# Reading the interface of a minibinder for nuclear transport factor 2

A proline sits in a loop of the target, next to a phenylalanine, offering its nonpolar ring as a surface to lean on. The target is nuclear transport factor 2 from Kluyveromyces lactis, and the binder is a helical miniprotein of 73 residues. Every structure and every change in binding described here is computed, not measured.

Target sequence: MSVDFSSLAQQFTEFYYNQFDSDRTQLGNLYREQSMLTFETTQLQGAKDIVEKLVSLPFQKVAHRITTLDAQPASPNGDVLVMITGDLLIDEEQNPQRFSQVFHLMPEGSSYYVYNDIFRLNYSA

Starting binder: SRVFSRVQREIFRKMMSVSTIDPELERKIREMVKRHLKRLRATDDDEEMRRILREFEEEHAEFREELERALAQ

Predicted complex (target, then binder):
Amino acid sequence: MSVDFSSLAQQFTEFYYNQFDSDRTQLGNLYREQSMLTFETTQLQGAKDIVEKLVSLPFQKVAHRITTLDAQPASPNGDVLVMITGDLLIDEEQNPQRFSQVFHLMPEGSSYYVYNDIFRLNYSA
Amino acid sequence: SRVFSRVQREIFRKMMSVSTIDPELERKIREMVKRHLKRLRATDDDEEMRRILREFEEEHAEFREELERALAQ
């Protein structure tokens, strides 16, 4: 049986960014104790530390806009790699910041959680 | 300009390096960023843009020391 990785990744990423942009305090359900985040140069492990970092980011408001999204199996075990590039709008700034993000999604029951997460601001063209 | 984009990105990179739940410290970093971005938007001079970044980096470093002292409490 095949999984539509593009549709799965699109749905997950839209859910993640909608949740991030509306209320980042609720992101903890998407991470586990074994999850790791690299946020720029900072590496964190565990849902608690990861969510604390994201909540502590000093944004009053933020919006993620997806430009590209790619997805493929991470291993034969049903986990999925997702690569995103997009724009991040922070507070009242008119000029977005380009970003890249990688999610490594692990299956758990009928859903997925983030096992690895890598975020970088990118050079704008 | 390329310099504008670089300076803006570095300011946001430094902002994102801050981790605090203290509302006063959060407000300080947001206001610091807002002030320097306002200055950046007000110029088309690359040298002034570079000066703005250096001044931001100095102010941010002082803020990081304040943040580290607060965490050591």

Each trial edits the parent sequence, meaning the best design so far, and is compared with it.

## Helix 1 and the target's strands and tail

What does Ser5Gln + Arg6Val + Ser17Trp do to the binder's first helix?

Result: Predicted binding is weaker. The original residues only graze target Ser124, Tyr123 and Lys53, respectively. The edited binder cannot be placed reliably, so contacts offer no explanation.

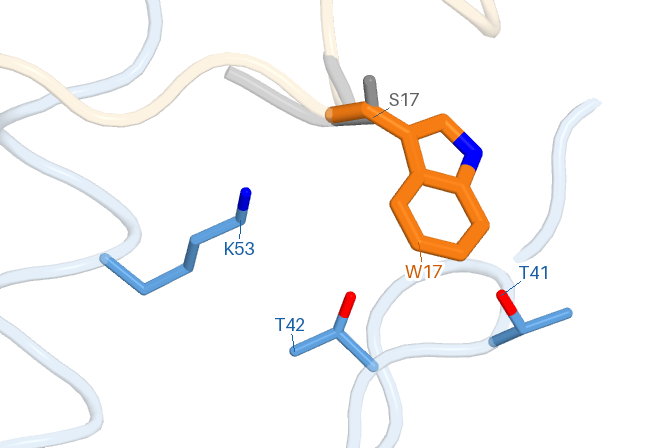
Ser17Trp near target Thr41, Thr42 and Lys53, with the old side chain gray, the new one orange and the target's residues blue. Each close-up shows one of several predicted models, with close polar atoms joined by dashes; the description keeps to bonds found in a majority of the models.

How does Arg9His, in the same helix, fare?

Result: Predicted binding is stronger, and His9 enters the parent sequence. Arginine rests against target Tyr123, whereas histidine touches Leu121 as well, and binder Arg2 gains contact with target Ala125. The compact ring may fit well where the target's strand runs into its tail.

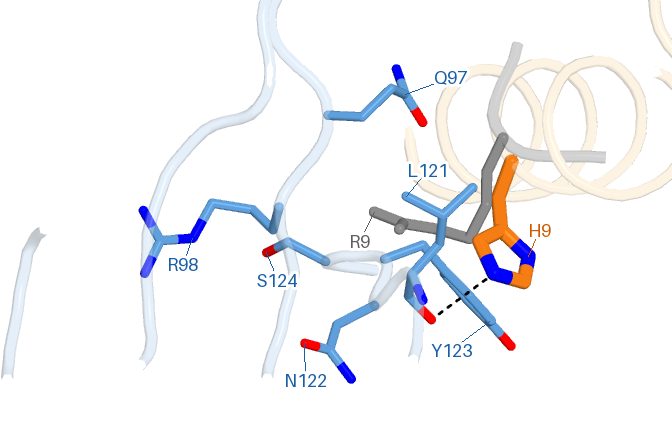
Arg9His beside target Leu121, Asn122 and Tyr123.

What follows from Met15Tyr, farther along helix 1?

Result: Predicted binding is about the same, so Met15 stays. Tyrosine keeps methionine's contacts with target Pro58 and Phe59, reaches Ile90 and hydrogen-bonds to Asp91. Meanwhile binder Gln8 loses its hold on target Gln97, which may offset the gains.

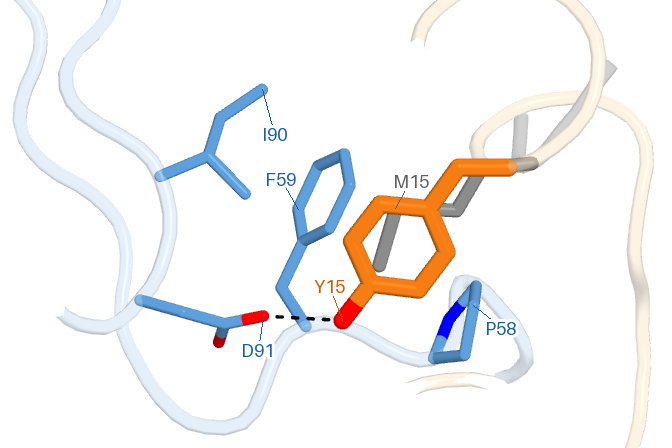
Met15Tyr with target Pro58, Phe59, Ile90 and Asp91.

And next door, what about Met16Leu?

Result: The edit gives stronger predicted binding and is carried forward. Both residues lie against target Phe39, Phe59 and Leu121, with a backbone hydrogen bond to Lys53. Leucine adds target Leu57, and binder Arg6 meets target Tyr123. A branched, less flexible side chain plausibly settles into this hydrophobic pocket at a lower cost.

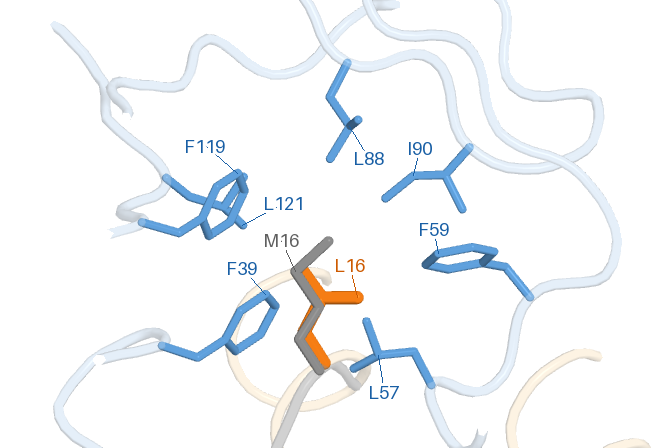
Met16Leu among target Phe39, Leu57, Phe59 and Leu121.

With Leu16 in place, what happens on reversing the earlier edit with His9Arg?

Result: Predicted binding hardly moves, and His9 remains. Both side chains contact target Leu121, Asn122 and Tyr123. Arginine adds a hydrogen bond to the Leu121 backbone but brings its positive charge near target Arg120, and these effects may cancel. Histidine's earlier advantage seems to depend on its surroundings.

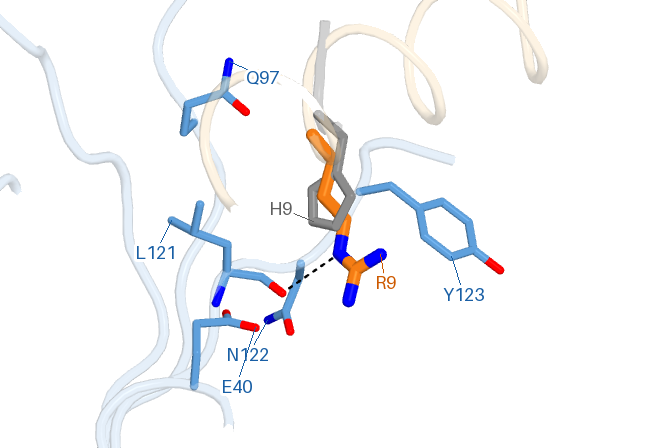
His9Arg near target Leu121, Asn122 and Tyr123.

What comes of the helix 1 pair Phe12Met + Met15Tyr?

Result: There is no clear change in predicted binding, and neither edit is kept. Met12 retains phenylalanine's contacts with target Ile90 and Gln97 while trading Glu93 for Leu121. Tyr15 again bonds to target Asp91, and binder Gln8 again loses its hydrogen bond to target Gln97.

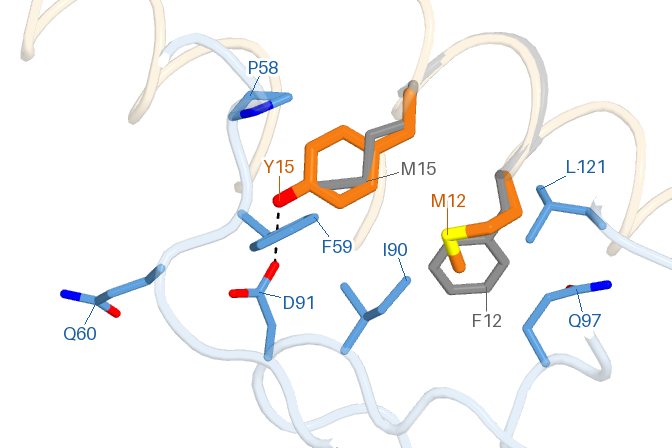
Phe12Met + Met15Tyr with target Pro58, Ile90, Asp91 and Gln97.

How does the same helix take Arg2Met + His9Met + Leu16Trp?

Result: Predicted binding stays level, and the parent sequence stands. Met2 adds target Tyr123 to its Ala125 contact, and Met9 covers the same tail residues as histidine. Tryptophan extends beyond leucine's partners to target Pro58, Leu88, Ile90 and Phe119, but binder Met15 loses target Phe59 and Ile90. The large ring may simply take over surface from its neighbour.

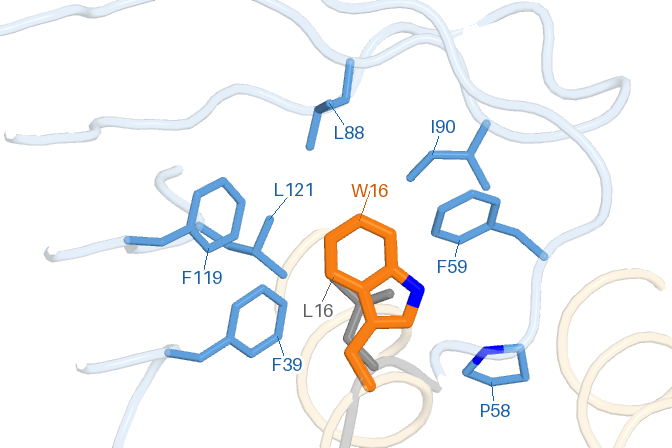
Leu16Trp among target Phe39, Phe59, Leu88, Ile90 and Phe119.

## Helix 1 around the target's Gln97

Does it matter if a polar side chain turns nonpolar, as in Gln8Leu?

Result: Predicted binding is essentially unchanged, so Gln8 stays. Leucine gives up the hydrogen bond to target Gln97 and lies against Asn95 and Gln97. That bond appears replaceable here.

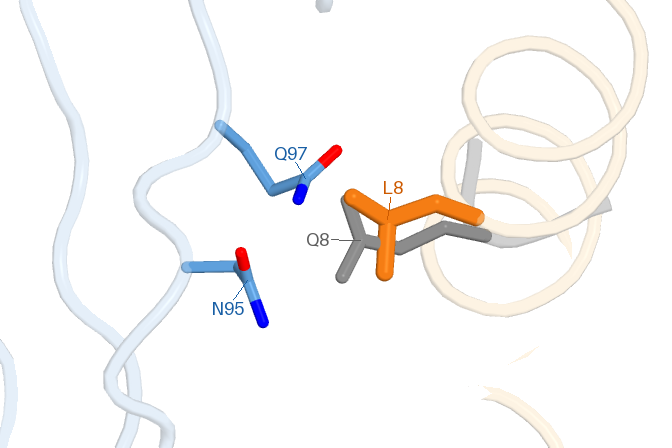
Gln8Leu beside target Asn95 and Gln97.

What would you expect from Phe12Lys + His60Tyr, in helices 1 and 3?

Result: The pair leaves predicted binding about where it was and is dropped. Lysine exchanges phenylalanine's packing against target Ile90 and Gln97 for a salt bridge with Glu93, perhaps an even trade. Binder position 60 makes no lasting contact with the target in either form.

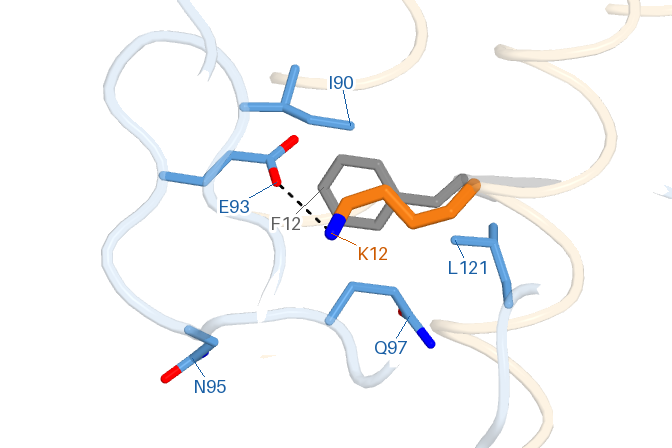
Phe12Lys near target Ile90, Glu93 and Gln97.

## The binder's loop and helix 2 around the target's Pro58

What is the effect of removing a charge from helix 2 with Glu26Gln?

Result: Predicted binding is much the same, and Glu26 is retained. Acid and amide both rest on target Pro58, suggesting that the negative charge matters little to this contact.

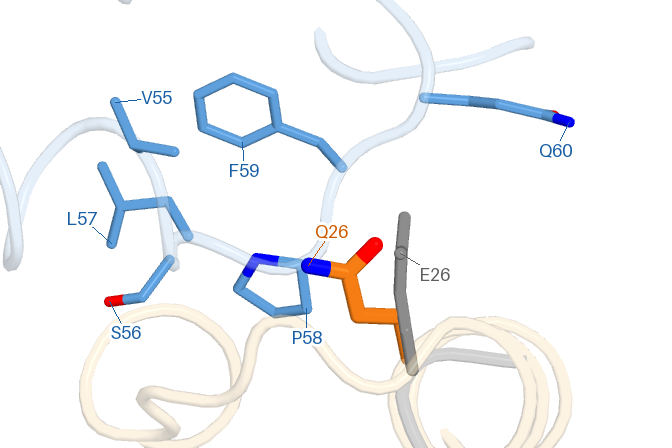
Glu26Gln alongside target Val55 through Gln60.

How about Ser19Asn, in the loop after helix 1?

Result: Predicted binding is probably weaker, so serine stays. It already hydrogen-bonds to target Lys53 and Ser56. Asparagine keeps those bonds, adds packing and bonds to the Lys53 backbone, yet binder His9 loses target Asn122 and binder Met15 loses target Phe59. The larger residue may nudge helix 1 out of place.

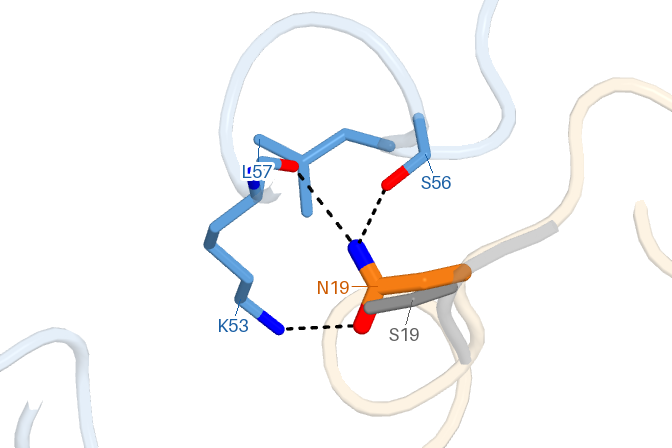
Ser19Asn with target Lys53, Ser56 and Leu57.

Where does Val18Ile + Leu37Tyr, in the loop and helix 2, lead?

Result: Predicted binding is far weaker, and the pair is discarded. Valine sits against target Pro58, while isoleucine only brushes it, and binder Met15 loses that proline too. Tyr37 contacts target Glu93 as leucine does. Disturbed packing around Pro58 is a possible cause, though neither edit is tested alone.

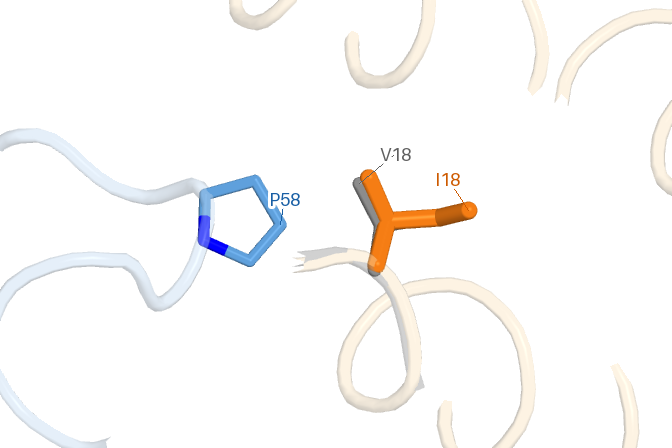
Val18Ile next to target Pro58.

What does Arg30Met do in helix 2?

Result: This edit makes predicted binding far weaker, and Arg30 stays. Both side chains touch target Pro58, Phe59 and Gln60, so the local contacts do not explain the drop. Elsewhere, binder Met15 loses target Pro58 and binder His9 loses target Asn122. Arginine's charge may matter, since target Asp91 lies nearby.

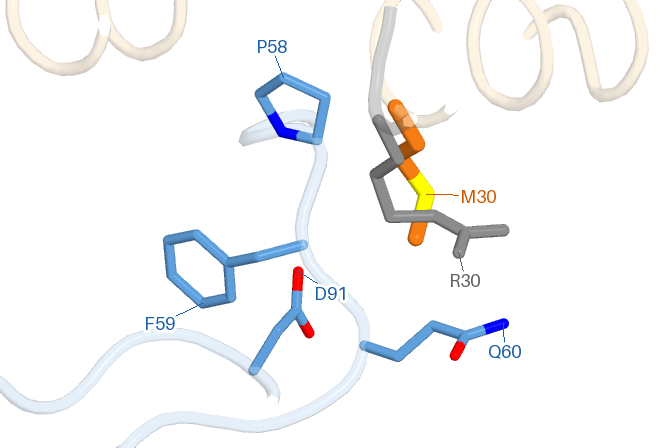
Arg30Met with target Pro58, Phe59, Gln60 and Asp91.

What happens when helices 1 and 2 change together in Ser5Asn + Glu26Lys?

Result: Predicted binding is stronger, and both edits join the parent sequence. Where serine has no stable partner, Asn5 hydrogen-bonds to the backbone of target Ser124. Lys26 keeps target Pro58, adds Ser56 and bonds to the Val55 backbone, despite approaching the target's positive Arg24. Free carbonyls at a helix end often suit lysine, but either edit could contribute.

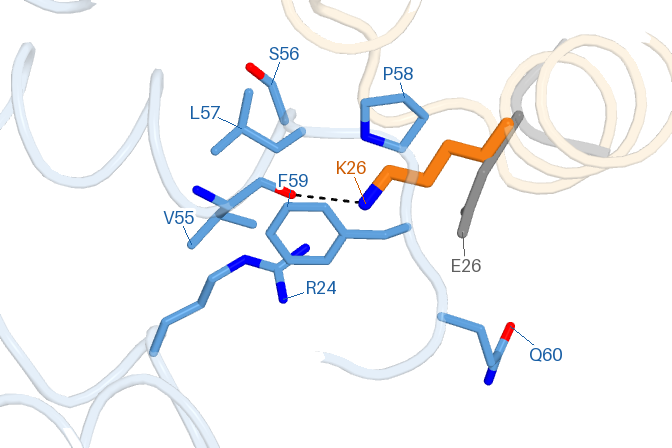
Glu26Lys near target Arg24, Val55, Ser56 and Pro58.

Suppose three polar positions turn hydrophobic: how does Asn5Phe + Ser19Leu + Lys26Leu fare?

Result: Far weaker predicted binding rules the set out. The new side chains cannot make the former hydrogen bonds to target Ser124, Lys53, Ser56 and Val55. That loss is a reasonable suspect, but there is no dependable model of the complex to confirm it.

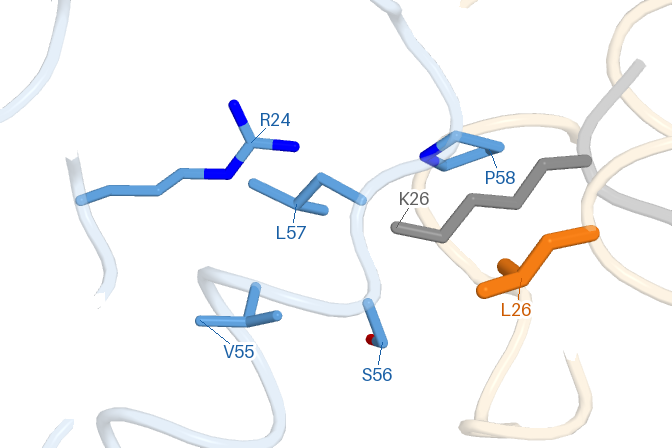
Lys26Leu near target Arg24, Val55 and Pro58.

And what of Lys26Gln alone?

Result: Predicted binding is slightly weaker, so lysine remains. Glutamine holds on to target Pro58 but loses Ser56 and the Val55 bond, and binder Asn5 lets go of target Ser124. Since glutamate and glutamine behave alike here, lysine's reach to the backbone seems a modest asset.

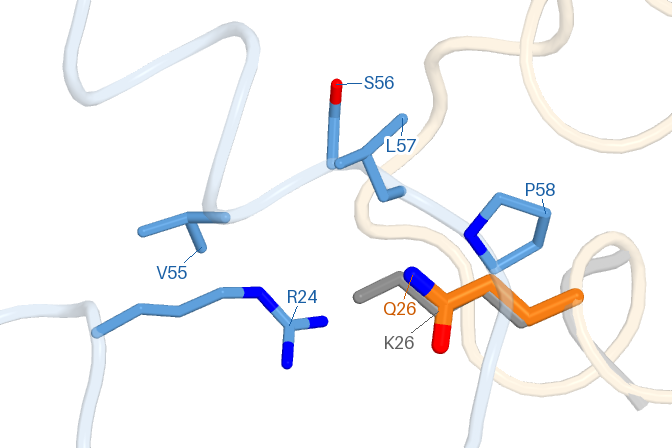
Lys26Gln beside target Val55, Ser56 and Pro58.

## The target's surface from Ile90 to Gln97

With one edit in each helix, what does Phe12Met + Leu37Lys + Glu47Ala bring?

Result: Predicted binding comes out weaker, and the parent sequence is unchanged. Met12 keeps target Ile90 and Gln97 but loses Glu93, with which Lys37 adds a salt bridge to leucine's packing. Binder position 47 has no steady partner before or after. Binder Gln8 loses target Gln97 and binder Met15 loses target Ile90, which may outweigh the new charge pairing.

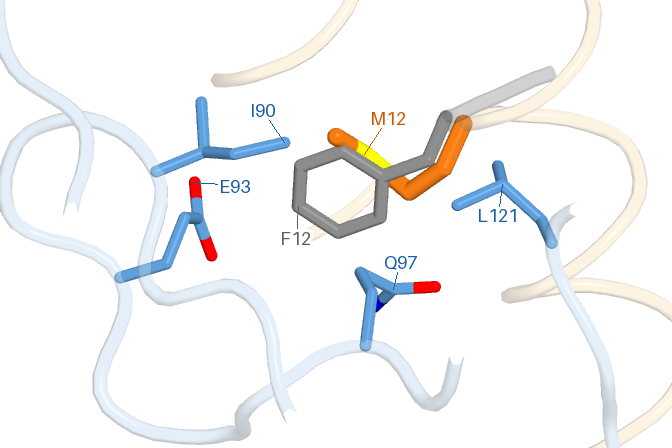
Phe12Met with target Ile90, Glu93 and Gln97.

How does Gln8Asn + Met15Tyr + Glu65Ala, in helices 1 and 3, compare?

Result: Predicted binding is stronger, and all three edits are kept. The shorter Asn8 gives up packing on target Gln97 but preserves the hydrogen bond. Tyr15 retains target Pro58, Phe59 and Ile90 and adds its bond to Asp91, while binder position 65 has no stable contact either way. Unlike the earlier Tyr15 variants, this one holds the Gln97 and Asp91 bonds together. That may explain the gain, although no single edit can be credited.

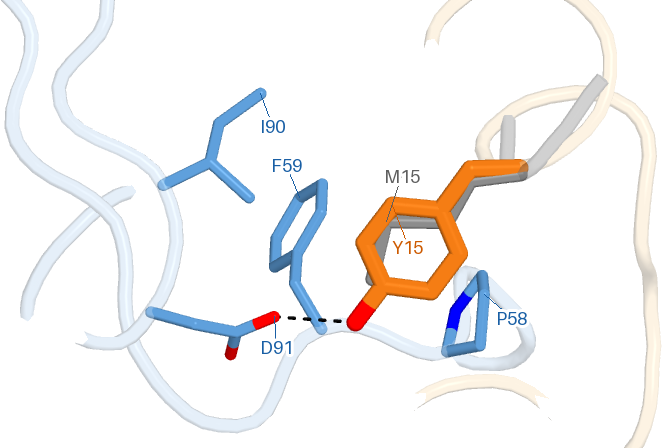
Met15Tyr against target Pro58, Phe59, Ile90 and Asp91.

## The whole interface

The best design carries Ser5Asn + Gln8Asn + Arg9His + Met15Tyr + Met16Leu + Glu26Lys + Glu65Ala. Its interface is modelled with confidence, and its predicted binding is far stronger than that of the starting binder.

Final binder: SRVFNRVNHEIFRKYLSVSTIDPELKRKIREMVKRHLKRLRATDDDEEMRRILREFEEEHAEFRAELERALAQ

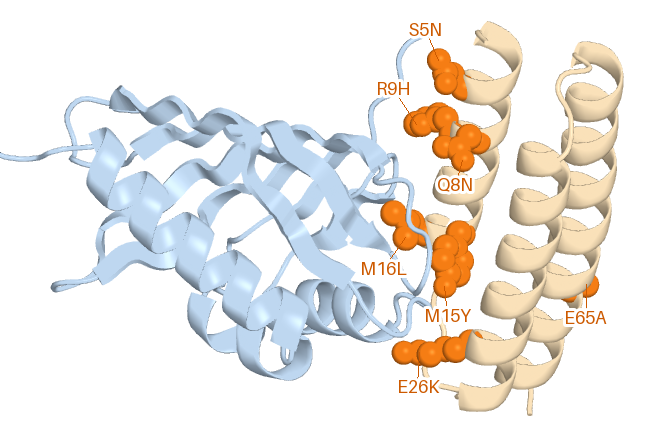
The final complex, with the target pale blue, the binder pale orange and side chains that differ from the start as orange spheres.

So what does this target want? The predictions favor a hydrophobic centre on helix 1. Binder Leu16 sits against target Phe39, Phe59 and Leu121, binder Phe12 against target Ile90, and binder Tyr15 between target Pro58 and Asp91, although tyrosine alone brings no gain. Binder Val18 and Ile29 add to the cover over the proline.

Around that centre, they favor polar side chains on the binder: a small serine at 19, lysine at 26 and especially arginine at 30. Binder Asn5 and His9 follow the target's tail, while Asn8 meets its Gln97, though positions 8 and 9 tolerate alternatives.

The predictions argue against methionine at binder position 30, against making 5, 19 and 26 hydrophobic together, and against enlarging 18 and 37 together. Extra contacts from a bigger side chain are no guarantee of stronger predicted binding, particularly when its neighbours lose theirs.